User: How does a nanobody hold a surface where lysines and arginines sit among acids, with greasy side chains in between? A charge that suits one neighbour may repel the next. The target is a bacterial plasmid stabilization protein, and I have a starting binder.

Target sequence: MNIVLHKDFIKAYKKLRSAQREKFKERRNLFLENPFHPILHNHSLQGRFYGYRSINVAGDLRVIYKMISEDTCLFVTIDTHSNLYQ
Starting nanobody: QVQLQESGGGLVQAGGSLKLSCTASGLTPNILALGWFRQIARKKREFVASIRTKSGSTNYLDSVKGRFIISRDDAKNTLYLQMNSLKPEDTAVYYCAANDVGGSPGNIEVYEYWGQGTQVTVSS

Backbone model:
């Protein structure tokens, strides 16, 4: 599994607190090992995010991504659930 | 904390060689790639070479392919850049960097840890 980072993901990531960035790296490593590990709560999205998936990072914090090929995914953004669905 | 320190820079005549070293401390399993960047005077810092920590796969700036070789010694926690057939255009400050975010190993924006740089000057 290869991860490509969208410019919007990089921008949002740089605004996170240090603890949130560390947790992202932990969950990113888990995602690379098993994308559907139960703690990630990996699920398809509907509405404005139709065609994307979500994984849990910490608390309310989510990564939004989609598969762009059989072995490559695009991380589009990282934000709290409340901000994503405002 | 990840700390990086470059050495091995200096003055060399065109056509000559130098080997840069970067000693690293505090590397964690989160580090996905190590790289060399350079800053030519009055220009933005640019990608030179990278190596992925897991696979060992390498990437190079096109203008240095075949002349520069990136390698690492895990036992010494040291990254190297062997620079051969040096040209005056290679004159720059060379930086060692580490990426624990992911994405393209040539993307400067994903490198969060940097050394202080070492000057390489290639005279004609």
């Amino acid at each position: 599994m290869n991860i490509v980072l969208h410019k919007d993901f990089i921008k949002a990531y740089k605004k996170l607190r240090s603890a949130q960035r560390e947790k992202f790296k932990e969950r990113r490593n888990l995602f690379l090992e098993n994308p559907f590990h139960p703690i990630l709560h990996n699920h398809s999205l509907q509405g404005r995010f139709y065609g994307y998936r979500s994984i849990n990072v910490a608390g309310d914090l989510r990564v939004i991504y989609k598969m762009i090929s059989e072995d490559t995914c695009l991380f589009v953004t990282i934000d709290t659930h409340s901000n994503l669905y405002q | 904390q990840v700390q990086l320190q470059e050495s091995g820079g200096g003055l060399v005549q065109a056509g000559g060689s130098l080997k840069l070293s970067c000693t690293a401390s505090g590397l964690t399993p989160n580090i996905l790639a190590l790289g060399w960047f350079r800053q030519i005077a009055r220009k933005k810092r640019e990608f030179v070479a990278s190596i992925r920590t897991k696979s060992g796969s390498t990437n190079y700036l096109d203008s240095v392919k075949g002349r520069f070789i990136i390698s690492r010694d895990d036992a010494k926690n040291t990254l190297y850049l062997q620079m051969n057939s040096l040209k005056p255009e290679d004159t720059a400050v060379y930086y060692c960097a580490a990426n624990d975010v992911g994405g393209s190993p040539g993307n400067i924006e994903v490198y969060e840890y940097w050394g202080q740089g070492t000057q390489v000057t290639v005279s004609s």

Advisor: That is the problem here: charges must be matched locally, and the oily patches still need covering. The site is mostly helical. Its basic residues include K14, R21, K25 and R28, its acids E22 and E26, and its hydrophobic and aromatic residues I10, Y13 and F24, with strand residues I3 and L5 nearby. The binder meets it with CDR1, through N30 and L32, and with a long CDR3, through D100, V101, E109, V110 and E112. All structures and all effects on binding discussed here are computed, not measured. Numbering simply counts along each chain.

User: Begin with N107→D in CDR3. What does adding a negative charge there do?

Advisor: The binder's N107 sits at the margin, only just within reach of the target's I10. The mutation makes no real difference in the prediction, so the starting design remains the incumbent. D107 is equally marginal. With so little contact, the new charge probably has no close partner to attract or repel.

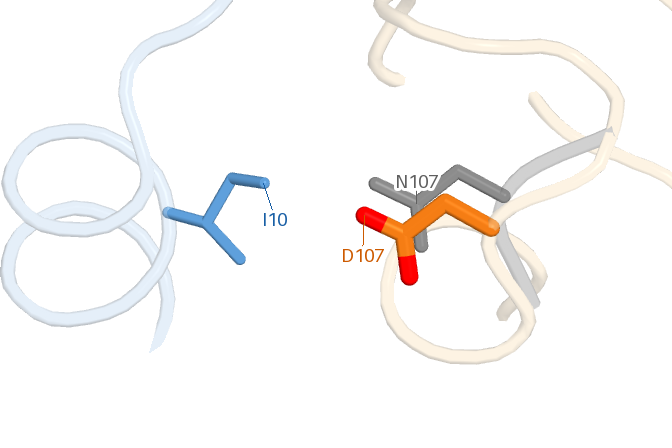
Close-up of N107→D, with the old side chain in gray, the new one in orange and the target's I10 in blue. Only one of the repeated predictions is pictured each time, with dashes for its possible hydrogen bonds; the text counts only contacts that most of the models share.

User: Next, V101→I, also in CDR3. It adds one carbon to a hydrophobic side chain.

Advisor: V101 rests against the target's Y13, while its backbone hydrogen-bonds to R28. The mutation comes out ahead in the prediction, and I101 joins the incumbent. Both contacts persist, with no new ones listed. The likely gain is a larger hydrophobic surface against the same patch.

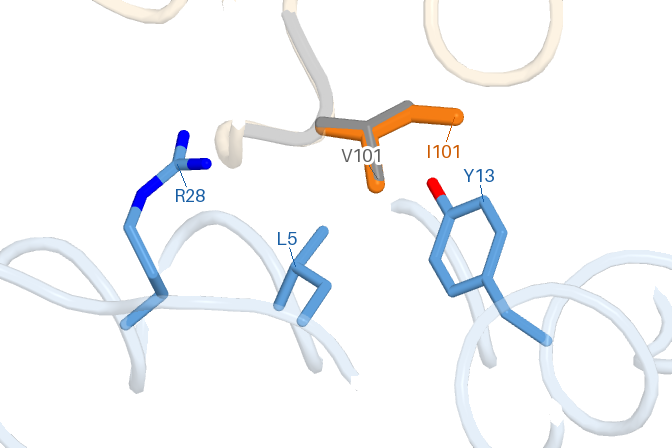
Close-up of V101→I beside the target's L5, Y13 and R28.

User: In CDR1, what about L32→K? It swaps an oily side chain for a charged one.

Advisor: L32 lies against the target's R28. With lysine there, the design comes out behind in the prediction, so L32 stays. K32 does gain a hydrogen bond to N29, and I101 now touches L5, but the new positive charge sits close to R28. Repulsion between the two is the probable cost.

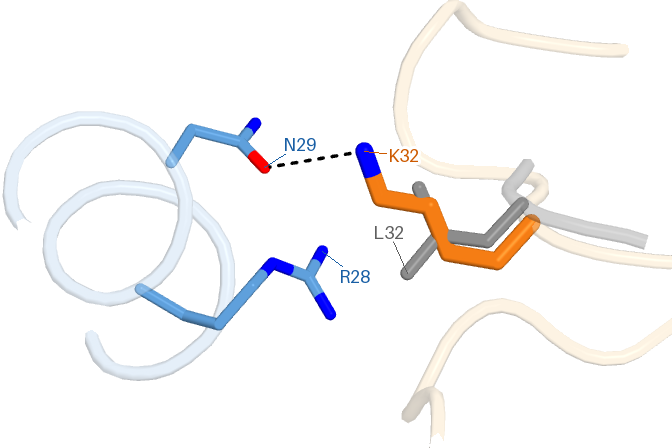
Close-up of L32→K near the target's R28 and N29.

User: And N30→W, in the same loop? That trades a small polar group for a large aromatic one.

Advisor: N30 packs against the target's K25 and hydrogen-bonds to N29. Tryptophan is predicted to impair binding, and the incumbent is unchanged. W30 spreads over K25, E26 and N29, yet loses the hydrogen bond. Broader contact apparently doesn't repay the lost polar interaction.

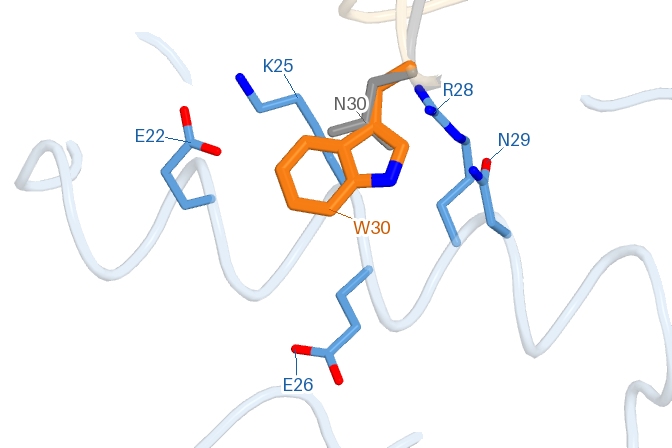
Close-up of N30→W among the target's E22, K25, E26, R28 and N29.

User: Back to CDR3 for D100→E. The charge is the same, but the side chain is longer.

Advisor: D100 packs on K25 and forms a salt bridge with it, while its backbone hydrogen-bonds to R28. The longer acid falls behind in the prediction, so D100 is kept. E100 retains all of those contacts, and I101 reaches L5, but the acid now lies near the target's E22, and the binder's E112 loses its salt bridge with R21. Repulsion from E22 may explain part of the loss.

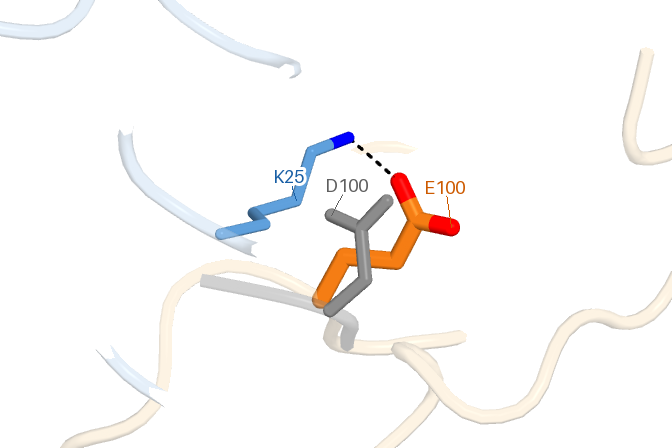
Close-up of D100→E beside the target's K25.

User: What about D100→G, which removes the side chain altogether?

Advisor: That gives up both the packing on K25 and the salt bridge. Even so, the mutation is predicted to improve binding, and G100 enters the incumbent alongside I101. The backbone hydrogen bond to R28 survives. Elsewhere, N30 gains a hydrogen bond to E22, I101 packs on L5, and E112 hydrogen-bonds to Y13. One inference covers both changes at this position: an acid near E22 carries a cost that its bond to K25 doesn't repay.

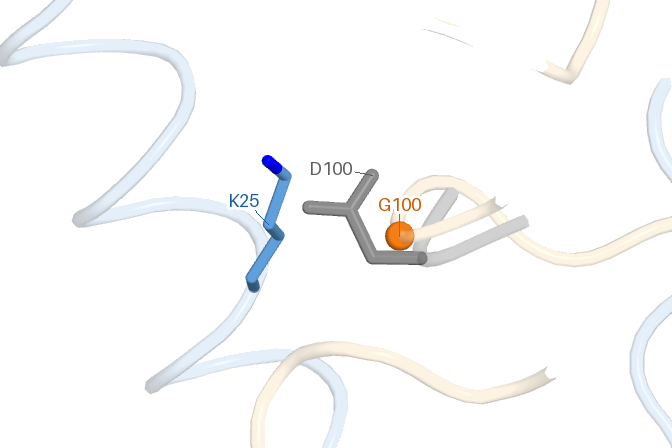
Close-up of D100→G beside the target's K25.

User: Now E112→I, further along CDR3. Could an oily side chain do the job there?

Advisor: E112 is busy: it packs on and hydrogen-bonds to the target's Y13, and forms salt bridges with R21 and K25. Isoleucine puts the design far behind in the prediction, so E112 stays. The model doesn't settle on a trustworthy placement for this variant, so its new contacts can't be read. Still, isoleucine has no charge to offer two basic residues, which probably matters.

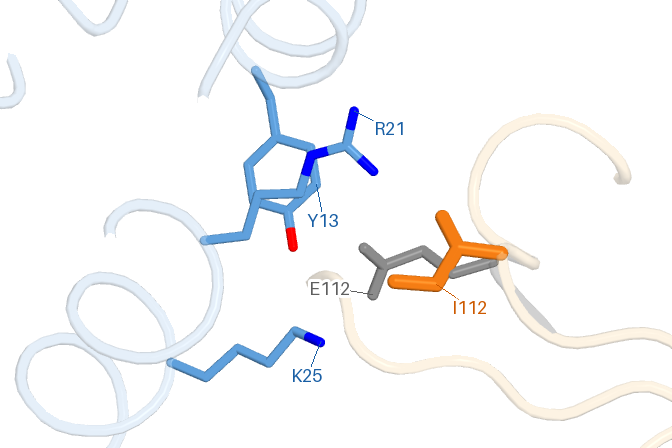
E112→I laid onto the earlier design's pose, near the target's Y13, R21 and K25.

User: V110→I repeats the valine-to-isoleucine swap at another CDR3 position. Does it act the same way here?

Advisor: V110 packs on the target's I10. Here the larger side chain is predicted to impair binding, and the incumbent keeps its valine. I110 still packs on I10, so the listed contacts don't explain the drop. Perhaps there is little room for the extra carbon, but that is a guess.

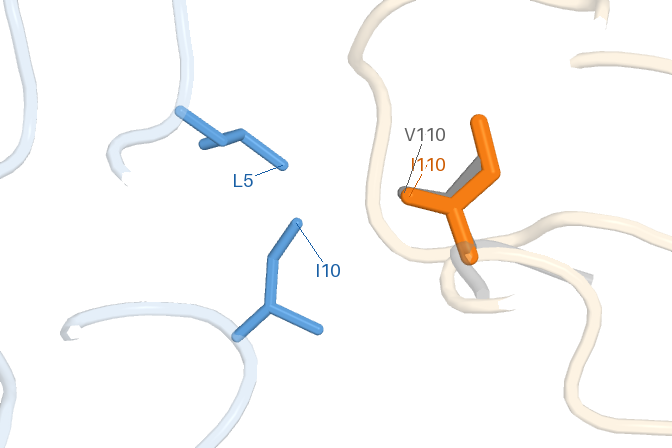
Close-up of V110→I against the target's L5 and I10.

User: Return to position 30 with N30→I, which is closer to asparagine in size than tryptophan is.

Advisor: In the incumbent, N30 hydrogen-bonds to the target's E22 and N29, packs on K25, and makes a backbone hydrogen bond to R28. Isoleucine comes out behind in the prediction, so N30 remains. The packing and the backbone bond persist, but both side-chain hydrogen bonds vanish. An oily group can't replace them, which fits the result.

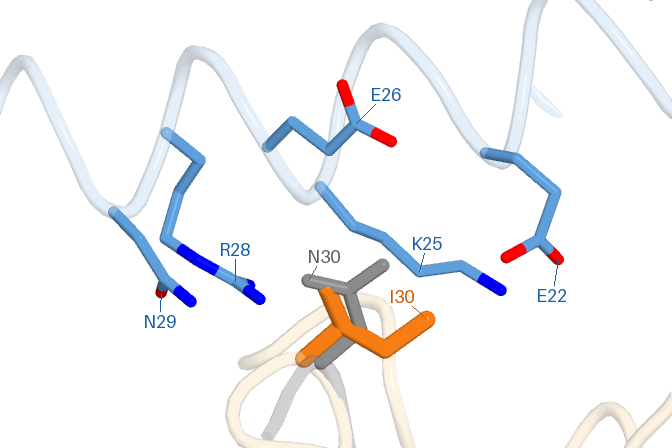
Close-up of N30→I among the target's E22, K25, E26, R28 and N29.

User: Then E112→D. It keeps the acid but shortens it by one carbon.

Advisor: The contacts at stake are again Y13, R21 and K25. Aspartate is predicted to impair binding severely, and E112 holds its place. D112 keeps the hydrogen bond to Y13 and the salt bridge with K25, but loses the packing on Y13 and the salt bridge with R21. N30 also loses its bond to E22. The shorter acid probably can't serve both basic residues.

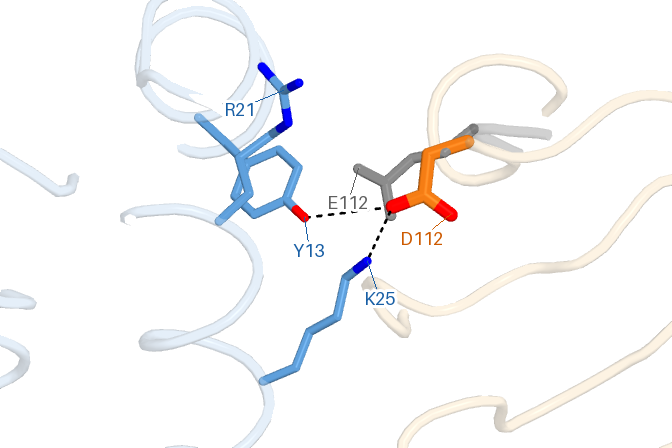
Close-up of E112→D near the target's Y13, R21 and K25.

User: G103→F puts a large aromatic ring in the middle of CDR3. What happens?

Advisor: G103 only grazes the target's I3 and L5. Phenylalanine leaves the design behind in the prediction, so the glycine stays. F103 forms backbone-to-backbone hydrogen bonds with I3 and L5, but N30 and Y113 both lose their hydrogen bonds to E22. The bulky ring may shift how the binder sits.

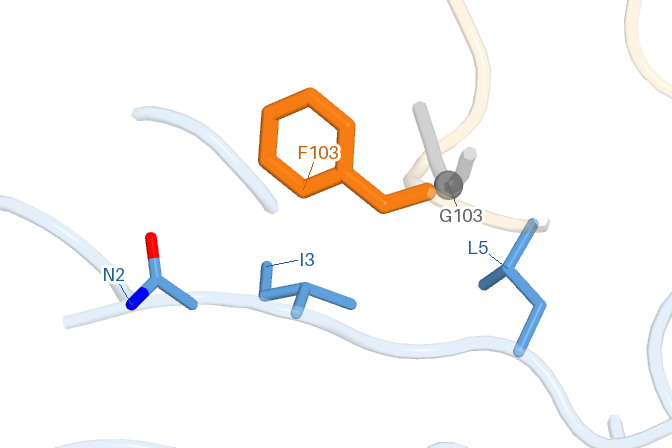
Close-up of G103→F near the target's N2, I3 and L5.

User: How about E109→W, which exchanges an acid for an aromatic?

Advisor: E109 forms a salt bridge with the target's K14, and its backbone hydrogen-bonds to the same residue. The mutation is predicted to impair binding, so the incumbent stands. W109 keeps only the backbone bond. The loss of a negative charge facing a lysine is the likely reason.

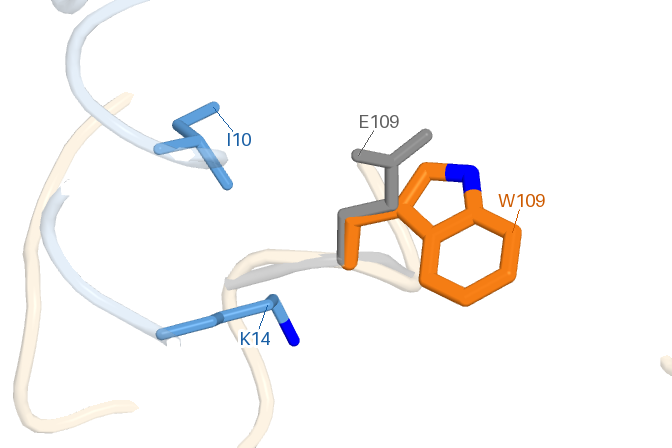
Close-up of E109→W beside the target's I10 and K14.

User: G102→L adds an oily side chain beside G103. Is there something for it to cover?

Advisor: G102 has only slight contact with the target's L5 and R28. Leucine drops the design far behind in the prediction, and G102 stays. L102 does find I3 to pack on, but E109 loses its backbone bond to K14 and V110 its packing on I10. The added bulk seems to disturb neighbouring contacts worth more than the new one.

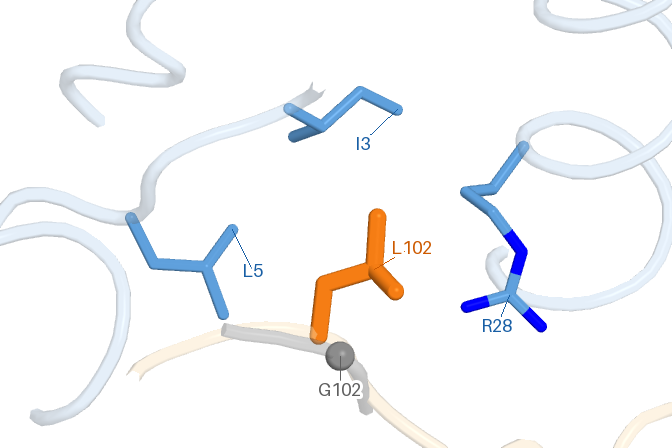
Close-up of G102→L near the target's I3, L5 and R28.

User: Y113→F removes just a hydroxyl. How much does that group matter?

Advisor: Y113 hydrogen-bonds to the target's E22 and K25. The prediction rates the two versions about equal, so the incumbent keeps its tyrosine. F113 makes neither bond and merely brushes K25. Those bonds apparently contribute little to the predicted strength.

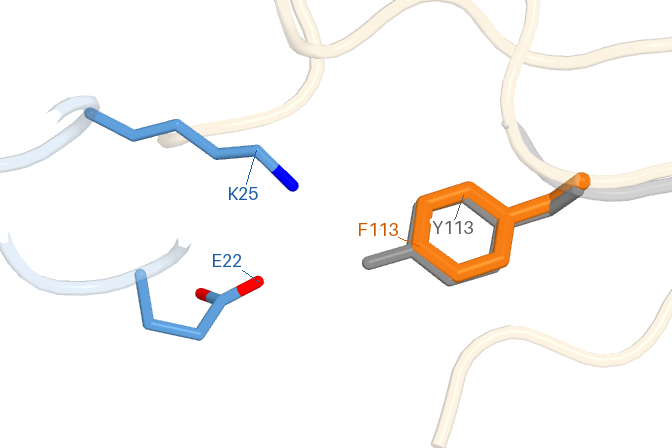
Close-up of Y113→F beside the target's E22 and K25.

User: I101→L keeps the size and oiliness but changes the branching. Does shape matter there?

Advisor: I101 packs on L5 and Y13, with its backbone bonded to R28. Leucine is predicted to bind about as well, so the incumbent is unchanged. L101 keeps those contacts and adds I10 and F24, and E109 now packs on K14, but V110 loses its packing on I10. Gains and losses may roughly cancel.

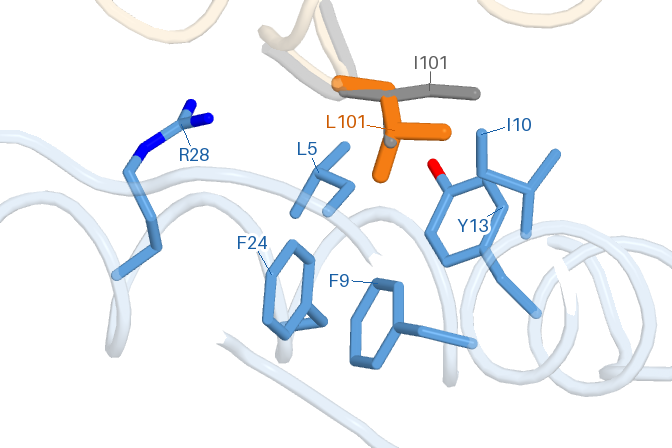
Close-up of I101→L among the target's L5, F9, I10, Y13, F24 and R28.

User: And N30→D, nearly the same shape as asparagine but negatively charged?

Advisor: N30 has the same contacts as before, including hydrogen bonds to E22 and N29. Aspartate comes out behind in the prediction, and N30 is retained. D30 still bonds to N29, packs on K25 and keeps its backbone bond to R28, but the bond to E22 is gone, as is Y113's. Negative charge near the acidic E22 is a plausible cause.

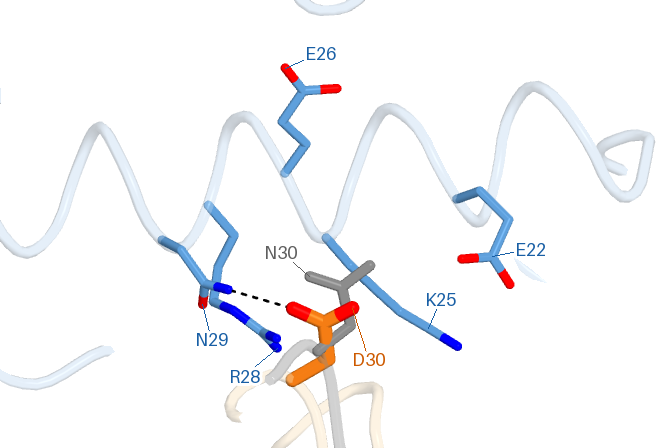
Close-up of N30→D among the target's E22, K25, E26, R28 and N29.

User: Which design stands at the end?

Advisor: The one carrying V101→I and D100→G. It is predicted to bind far better than the start, though the modelled interface is only moderately certain.

Final nanobody: QVQLQESGGGLVQAGGSLKLSCTASGLTPNILALGWFRQIARKKREFVASIRTKSGSTNYLDSVKGRFIISRDDAKNTLYLQMNSLKPEDTAVYYCAANGIGGSPGNIEVYEYWGQGTQVTVSS

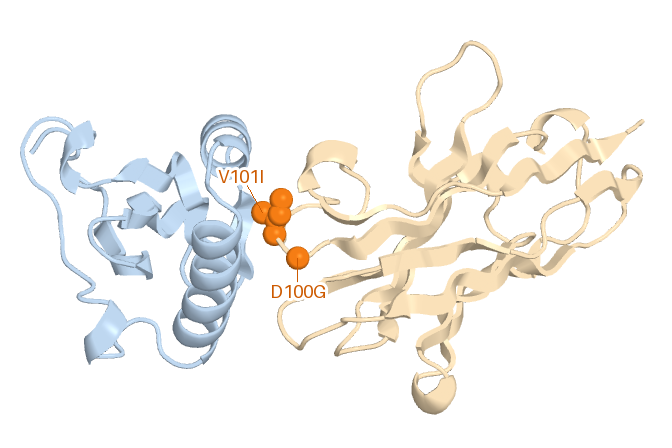
The whole final complex, with the target in pale blue, the binder in pale orange and the changed positions as orange spheres.

User: So what does this target want from a binder?

Advisor: The predictions favor a glutamate at 112 above all: it faces R21 and K25, and neither a shorter acid nor an oily residue replaces it. At 109, an acid facing K14 is preferred to tryptophan. Position 101 wants a hydrophobic side chain larger than valine, and isoleucine and leucine serve about equally. At 110, valine is favored over isoleucine, for reasons the contacts don't show.

Position 30 wants a small, neutral, polar residue: tryptophan, isoleucine and aspartate all fall behind asparagine. At 32, leucine is preferred to lysine, probably because R28 is close. Position 100 does best with no side chain, and a longer acid there is worse than a shorter one. Glycine is also favored at 102 and 103, where the one bulky residue tried at each does harm. Positions 107 and 113 tolerate the single changes tested.

So put acids where they meet K14, R21 and K25, keep them away from E22, avoid positive charge beside R28, and don't add bulk to the glycines of CDR3. A new contact isn't enough if it costs the established ones.